The target is the bacterial F-type ATPase subunit delta.

Target sequence: MNKKTVNTLALYSFKKNNLDLAKFKRISRVLKKSDLRTYLKALKRLIDKQTVYISIPENNEIKAFVQKTFSVIYPEKKIEITIDSTLLAGVKIRNYDNIYELSLKDLLENNLRKIADYDK

Starting minibinder sequence: MEIDEFFKEFEKVAEKLIKSIKKRKKKKKKKKLTKKEKKLLEKFLTFVEKIQISVLVNKIQGGPGSIDRALYNQKKMKKMYQRVIEVIRVMLKN

Co-folded model of the target and the binder:
């Protein structure tokens, strides 16, 4: 089966932003292993294009702020927030292949070097 | 607008936190943060997070005047970094 046909089956498996489990199960049963791998990769790609993944520290006020803020920016995408306890005051955002990250460690390291250079 | 409001509150919290820690150390009291200081630190970190997110939102959206806004935000971020370092230094001094 050619790659274009497999990608079409992946598109067919979705209703808007949601995977149709009945279609997914039916298609998965009839595909050979190589075509199934291509199909699953295409599904993952489609899901990732429709979802914004955001990692934040544990903080309910920040969670609410992030949900509201990014729902306005990306109104047609699903916002998935994950709590990362290793983040003290940082955020990681993934919108498909666009990655934005700020971390307390990076801020401190960069700022210490710049302050030492400027302050003499 | 939002970044300016967050930065204003950040500065108020930072000033209160630094003053409280310095006053406690001047009196040679125990180095542990007080309950009030722990709440100020939580608020401080919450505003750091809100400022960071707002800067990232500006980068994501872009648009006309975004270069001038980015330069302004970079200047604000630098001041925020200096305050974070100052708080850490004050907390870690023996």
């Amino acid at each position: 089966m050619n790659k274009k046909t497999v990608n079409t089956l992946a598109l067919y498996s979705f209703k808007k932003n949601n995977l149709d489990l009945a279609k997914f199960k039916r298609i998965s049963r009839v595909l050979k292993k190589s075509d199934l791998r291509t199909y699953l990769k295409a599904l993952k790609r489609l899901i990732d294009k429709q979802t914004v993944y955001i990692s934040i520290p544990e903080n309910n006020e920040i969670k609410a702020f992030v949900q509201k803020t990014f729902s306005v920016i990306y109104p047609e995408k699903k916002i998935e927030i994950t709590i990362d306890s290793t983040l003290l005051a940082g955020v990681k955002i993934r919108n498909y292949d666009n990655i934005y990250e700020l971390s307390l460690k990076d801020l401190l390291e960069n700022n210490l070097r710049k302050i030492a250079d400027y302050d003499k | 607008m939002e970044i300016d409001e967050f930065f204003k509150e950040f500065e108020k919290v930072a000033e209160k936190l630094i003053k409280s820690i310095k006053k406690r150390k001047k009196k040679k009291k125990k180095k542990k943060l007080t309950k009030k200081e722990k709440k100020l630190l939580e608020k401080f970190l919450t505003f750091v997070e809100k400022i960071q997110i707002s800067v990232l939102v500006n980068k994501i959206q872009g648009g006309p005047g975004s270069i001038d806004r980015a330069l302004y935000n970079q200047k604000k971020m630098k001041k925020m970094y200096q305050r974070v370092i100052e708080v850490i230094r004050v907390m870690l001094k023996n």

All structures here are computed, and the effect of each substitution is inferred from how a prediction rates the interface, not from measurement.

The first mutant is Thr46His, in the binder's second helix, where threonine hydrogen-bonds to the target's Asn59 and rests against its Ile62. The substitution is expected to hurt badly. No reliable complex is predicted, perhaps because the larger ring cannot fit where the threonine makes its hydrogen bond.

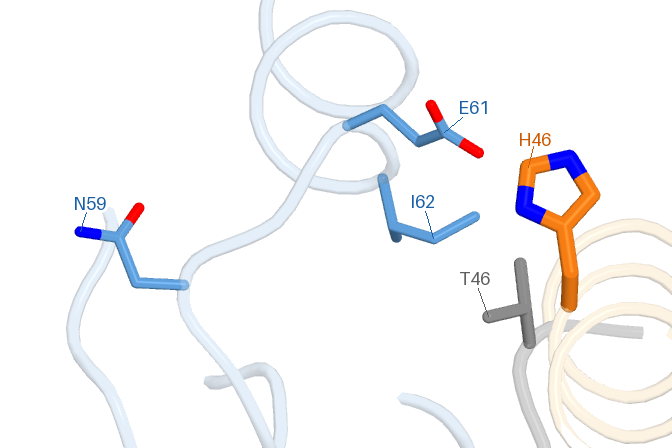
Thr46His beside Asn59, Glu61 and Ile62, with the old side chain in gray, the new one in orange and target residues in blue. Throughout, dashed lines are the polar contacts of just the one model drawn; the text counts only contacts that most of the models share.

Ile85Thr alters a third-helix residue that only grazes the target's Asn111. Little change is expected, and the starting design remains the incumbent. Threonine brushes the target's Leu108 instead, with small contact gains and losses elsewhere. So peripheral a side chain probably contributes little in either form.

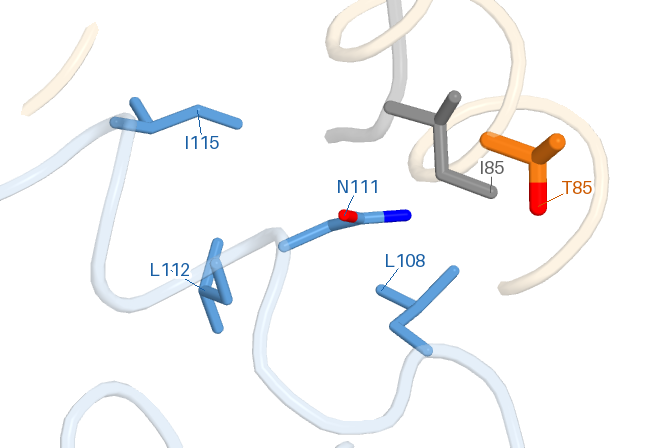
Ile85Thr near the target's Leu108, Asn111, Leu112 and Ile115.

Glu49Ala shortens a second-helix residue that lies against the target's Pro57, Ile62, Ala89 and Gly90 and hydrogen-bonds to the Gly90 backbone. This is expected to hurt. Alanine retains only the Ile62 contact, and the lost packing and hydrogen bond are a likely cause.

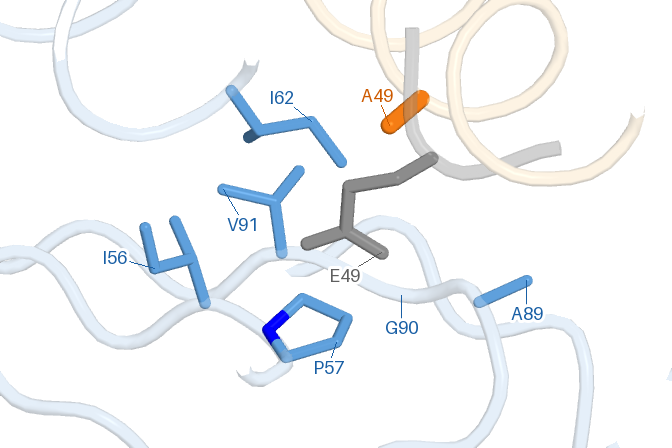
Glu49Ala with the target's Pro57, Ile62, Ala89 and Gly90.

One turn along, Ile53Leu replaces a residue nestled among the target's Phe65, Phe70 and Val91. The swap is expected to hurt. Leucine keeps these partners and adds Val66, but the binder's Glu49 loses the target's Ala89, and its Leu56 loses Tyr100. This hydrophobic pocket seems sensitive to shape, since an isomer is enough to disturb neighboring contacts.

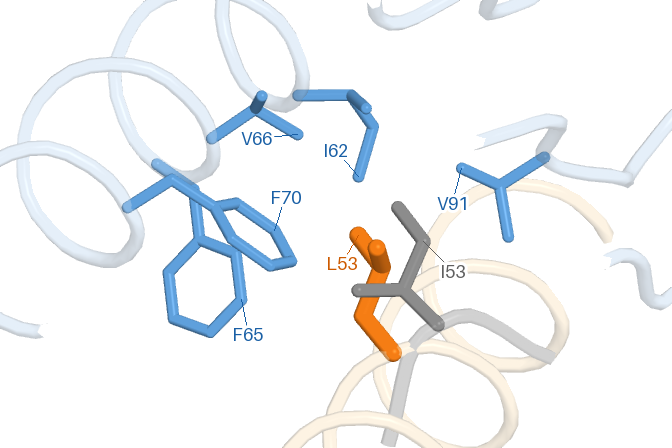
Ile53Leu among the target's Phe65, Val66, Phe70 and Val91.

Leu56Ala trims the second-helix side chain that meets Tyr100 and Leu102 on a target strand. It is expected to hurt severely, and the binder can no longer be placed with confidence. A methyl group presumably leaves bare the hydrophobic surface that leucine covers.

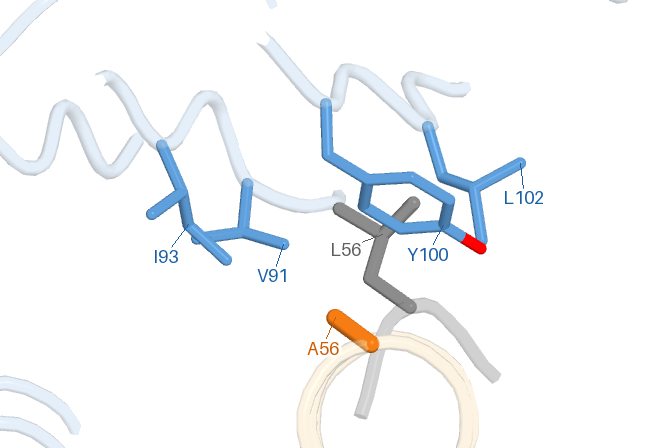
Leu56Ala facing the target's Val91, Ile93, Tyr100 and Leu102.

Ile53Tyr puts an aromatic ring in place of the isoleucine that touches the target's Phe65, Phe70 and Val91. This too is expected to hurt greatly. The prediction yields no dependable arrangement of the chains. Tyrosine is probably too bulky for a pocket where even leucine fits less well.

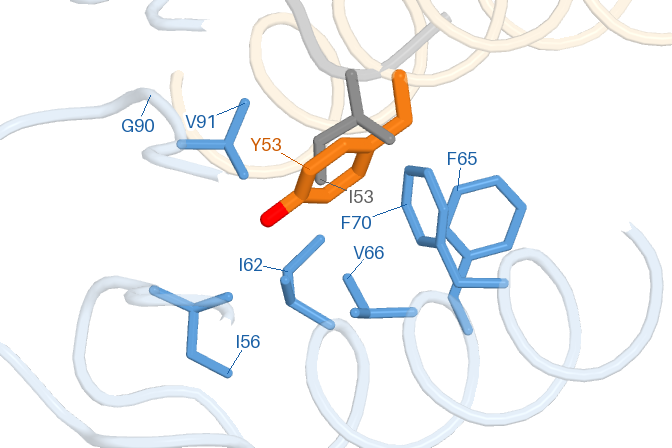
Ile53Tyr with nearby target residues, including Phe65, Phe70 and Val91.

Leu92Lys changes a residue near the end of the third helix that has no consistent contact with the target. The substitution is expected to help, and this mutant becomes the incumbent. Lysine reaches the target's Ile115, while the binder's Val48 gains Leu104 and its Ile85 gains Leu107. Lysine may suit an interface edge because its methylene groups can lie on a hydrophobic neighbor while its charge stays in water, though the benefit could also come from the contacts gained elsewhere.

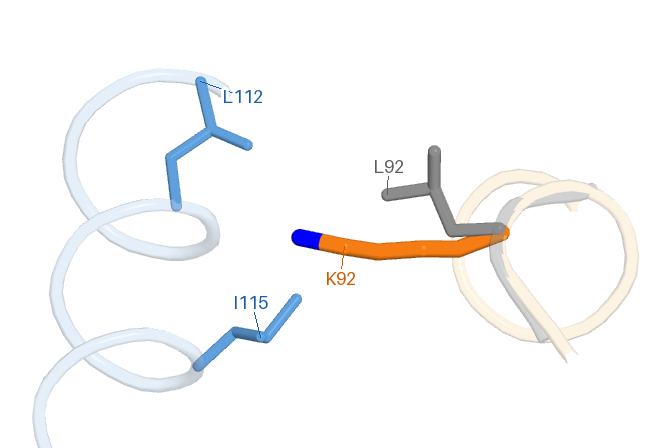
Leu92Lys near the target's Leu112 and Ile115, with the old binder superimposed on the new pose.

On this background, Gln52Asn shortens a second-helix residue that leans on the target's Leu102. The mutant is expected to hurt substantially. Asparagine touches Gly90 and Leu102, but the binder settles differently. Although its Ile53 gains the target's Val66, its Thr46 loses the hydrogen bond to Asn59, Val48 leaves Leu104 and Lys50 no longer lies against Glu61. Glutamine's extra length may let the helix sit where those contacts can form.

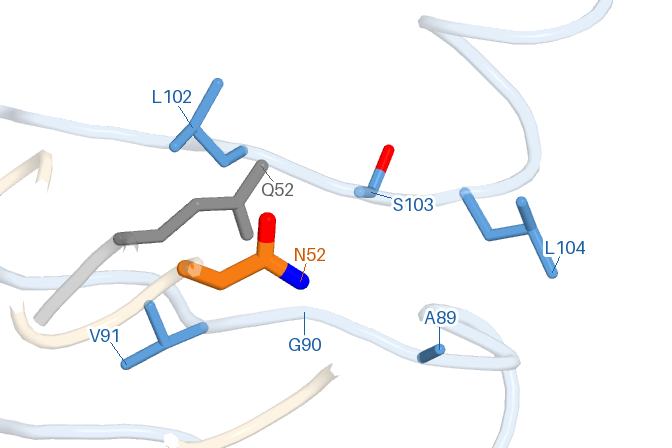
Gln52Asn amid the target's Ala89 to Val91 and Leu102 to Leu104.

Leu45Glu introduces a charge in the second helix, where leucine touches Ala89 in a target loop. It is expected to hurt a great deal. Glutamate leaves Ala89 and merely skims the target's Leu112, and a new contact between the binder's Leu56 and the target's Glu101 does not compensate. A carboxylate is probably a poor match for this nonpolar patch.

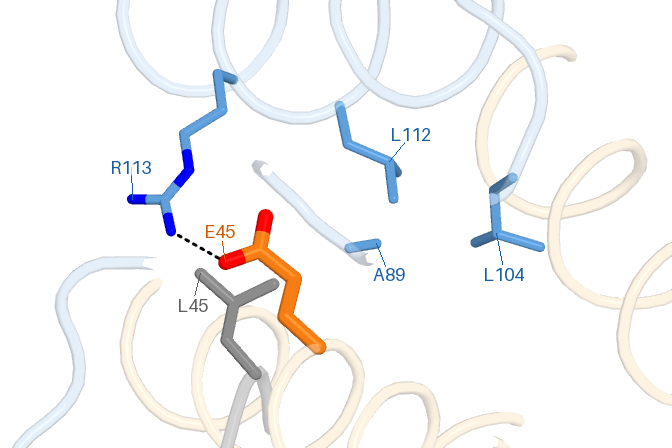
Leu45Glu near the target's Ala89, Leu104, Leu112 and Arg113.

Lys50Ile replaces a second-helix lysine that runs along the target's Glu61, Ile62 and Phe65 and forms a salt bridge with Glu61. The change is expected to hurt sharply. Isoleucine keeps Ile62 and Phe65 but gives up Glu61, and the binder's Val48 and Ile85 lose the target's Leu104 and Leu107. Lysine appears to do double duty, offering both a hydrocarbon stem and a complementary charge.

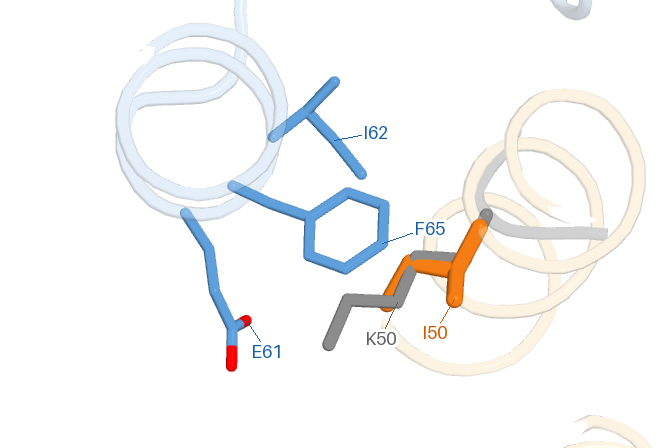
Lys50Ile alongside the target's Glu61, Ile62 and Phe65.

Glu49Asp keeps the charge but shortens the side chain, which in the incumbent touches the target's Pro57, Ile62, Ala89 and Gly90. It is expected to hurt. Aspartate contacts Ile62 and Ala89 and hydrogen-bonds to the Gly90 backbone, but falls short of Pro57. The hydrogen bond may not repay the cost of less packing and a charge held close to nonpolar groups.

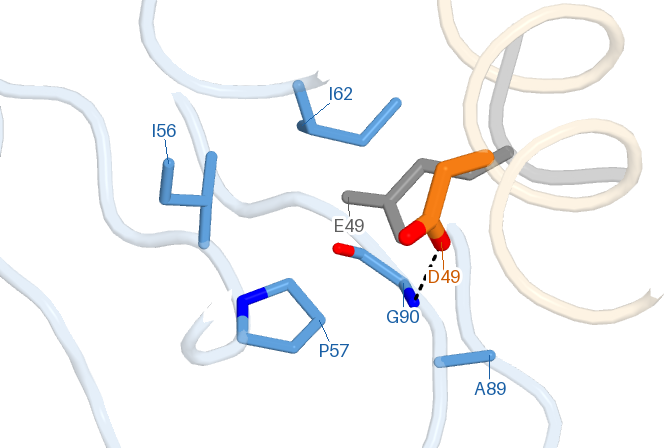
Glu49Asp with the target's Pro57, Ile62, Ala89 and Gly90.

Val48Asp places a carboxylate where the second helix meets the target's Ala89 and Leu104. This is expected to hurt severely, with no trustworthy complex emerging. Burying the charge between nonpolar side chains would strip it of water without offering a partner, which is the likely problem.

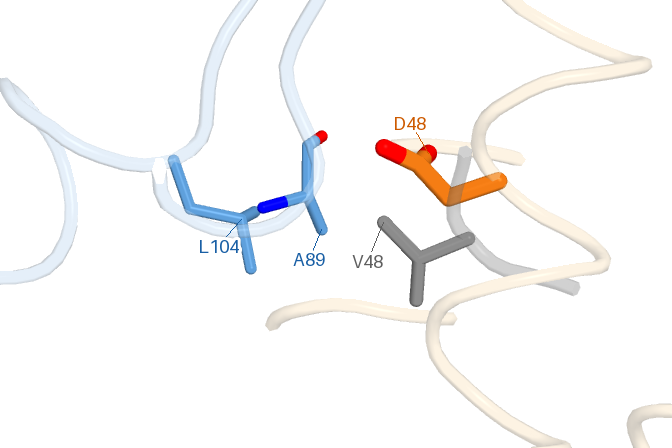
Val48Asp near the target's Ala89 and Leu104, with the mutant superimposed on the earlier design's pose.

Leu56Met offers a longer, more flexible side chain in place of the leucine, which now touches the target's Ile93, Tyr100 and Leu102. The substitution is expected to hurt. Methionine keeps these contacts and extends to Val91 and Glu101, while the binder's Ile85 loses the target's Leu107. More contacts need not mean a better fit. Taken with alanine, the result suggests that both leucine's bulk and its branched shape matter.

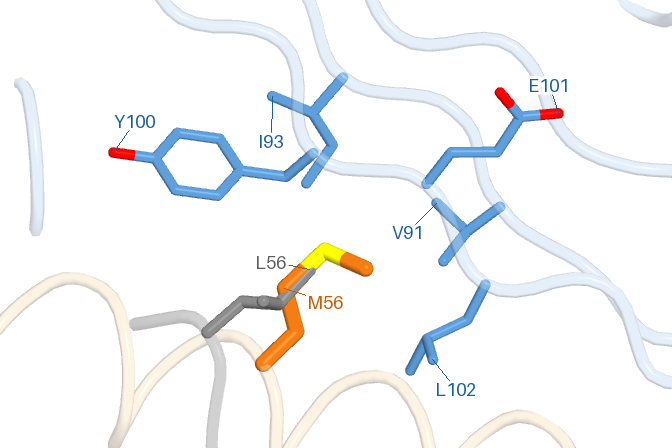
Leu56Met against the target's Val91, Ile93 and Tyr100 to Leu102.

Leu45Asn exchanges the leucine beside the target's Ala89 for a neutral polar residue. This mutant is expected to hurt heavily. Asparagine finds no lasting partner, and the binder's Val48, Ile85 and Ile88 part from the target's Leu104, Leu107 and Leu108, respectively. Since glutamate also fares poorly, the loss of hydrophobic bulk is a better explanation than charge alone.

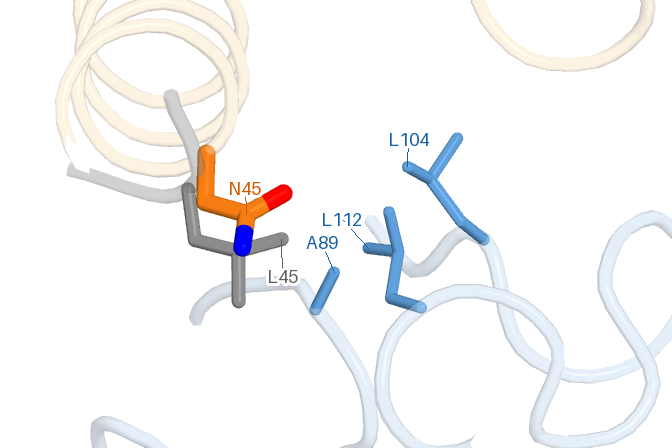
Leu45Asn near the target's Ala89, Leu104 and Leu112.

Val48Tyr enlarges the residue lying between the target's Ala89 and Leu104. It is expected to hurt badly. Tyrosine keeps only Ala89, the binder moves on the target, and its Ile85 loses Leu107. Together with aspartate, this points to a site suited to a compact, nonpolar side chain.

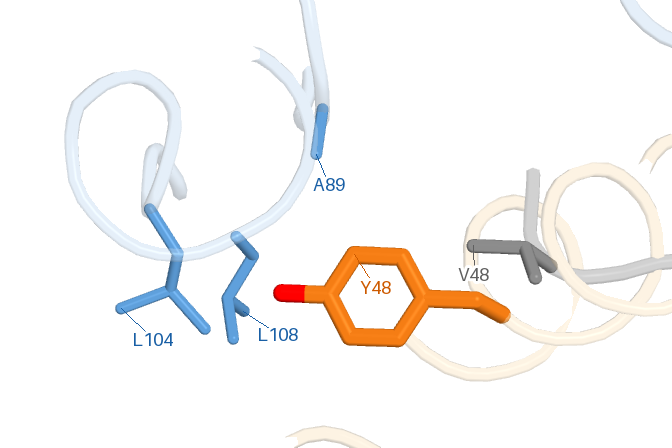
Val48Tyr beside the target's Ala89, Leu104 and Leu108.

Glu49Thr puts a small, neutral, branched residue in place of the glutamate that spans the target's Pro57, Ile62, Ala89 and Gly90. The substitution is expected to help, and it joins Leu92Lys in the incumbent. Threonine touches Ile62 and hydrogen-bonds to the Gly90 backbone, and the binder's Gln52 gains a hydrogen bond to that backbone too. Threonine may work by combining a polar group, which alanine lacks, with freedom from the charge that aspartate carries.

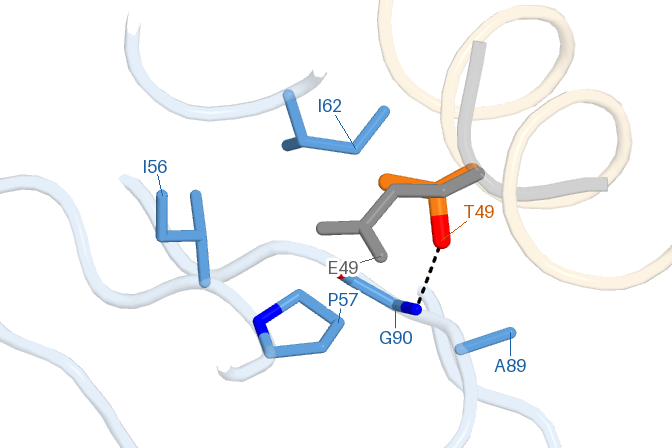
Glu49Thr with the target's Pro57, Ile62, Ala89 and Gly90.

Ile60Gln makes a polar residue of the second-helix isoleucine that rests on the target's Tyr100. It is expected to hurt, so the incumbent stands. Glutamine still touches Tyr100 and adds a hydrogen bond to the target's Tyr74. That bond, competing with water, may be worth less than isoleucine's hydrophobic cover of the ring.

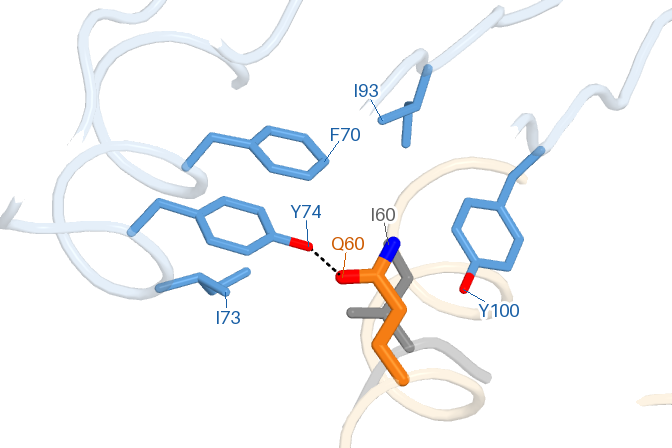
Ile60Gln near the target's Phe70, Ile73, Tyr74, Ile93 and Tyr100.

The best design carries Glu49Thr and Leu92Lys. It is predicted to be far better than the starting design, and its interface is modelled with confidence.

Final sequence: MEIDEFFKEFEKVAEKLIKSIKKRKKKKKKKKLTKKEKKLLEKFLTFVTKIQISVLVNKIQGGPGSIDRALYNQKKMKKMYQRVIEVIRVMKKN

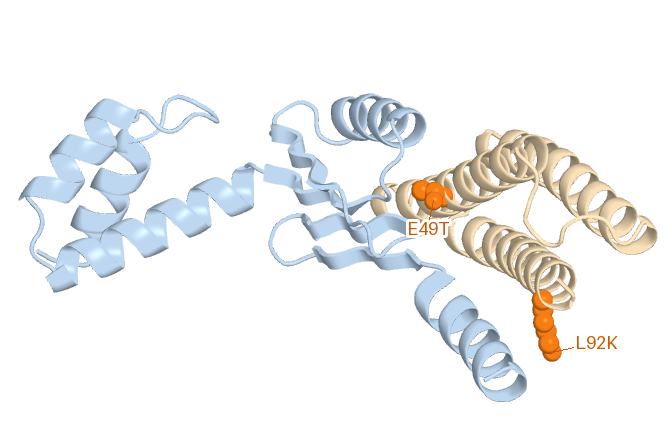
The final complex, with the target in pale blue, the binder in pale orange and the side chains that differ from the start as orange spheres.

Against this target, the predictions favor a helix that presents closely fitted hydrophobic side chains. In the binder's second helix, these are isoleucine at 53 for the target's Phe65, Phe70 and Val91, leucine at 56 for Ile93, Tyr100 and Leu102, and isoleucine at 60 for Tyr100. Leucine at 45 and valine at 48 suit the nonpolar region around the target's Ala89. The binder's Phe6, Val55, Val57, Met77, Tyr81, Val84 and Ile88 extend the hydrophobic contact, though no substitution tests them.

The favored polar residues have specific partners. The binder's Thr46 hydrogen-bonds to the target's Asn59, its Lys50 pairs with Glu61, and its Thr49 and Gln52 engage the Gly90 backbone. At the binder's edge, position 85 tolerates threonine, and lysine is preferred to leucine at 92.

The predictions argue against large rings at binder positions 46, 48 and 53, polar or charged replacements at 45, 48 and 60, alanine at 49 or 56, and giving up the salt bridge at 50. Even conservative swaps at 49, 52, 53 and 56 are expected to hurt, so an added contact or hydrogen bond is best judged by what it costs the rest of the interface.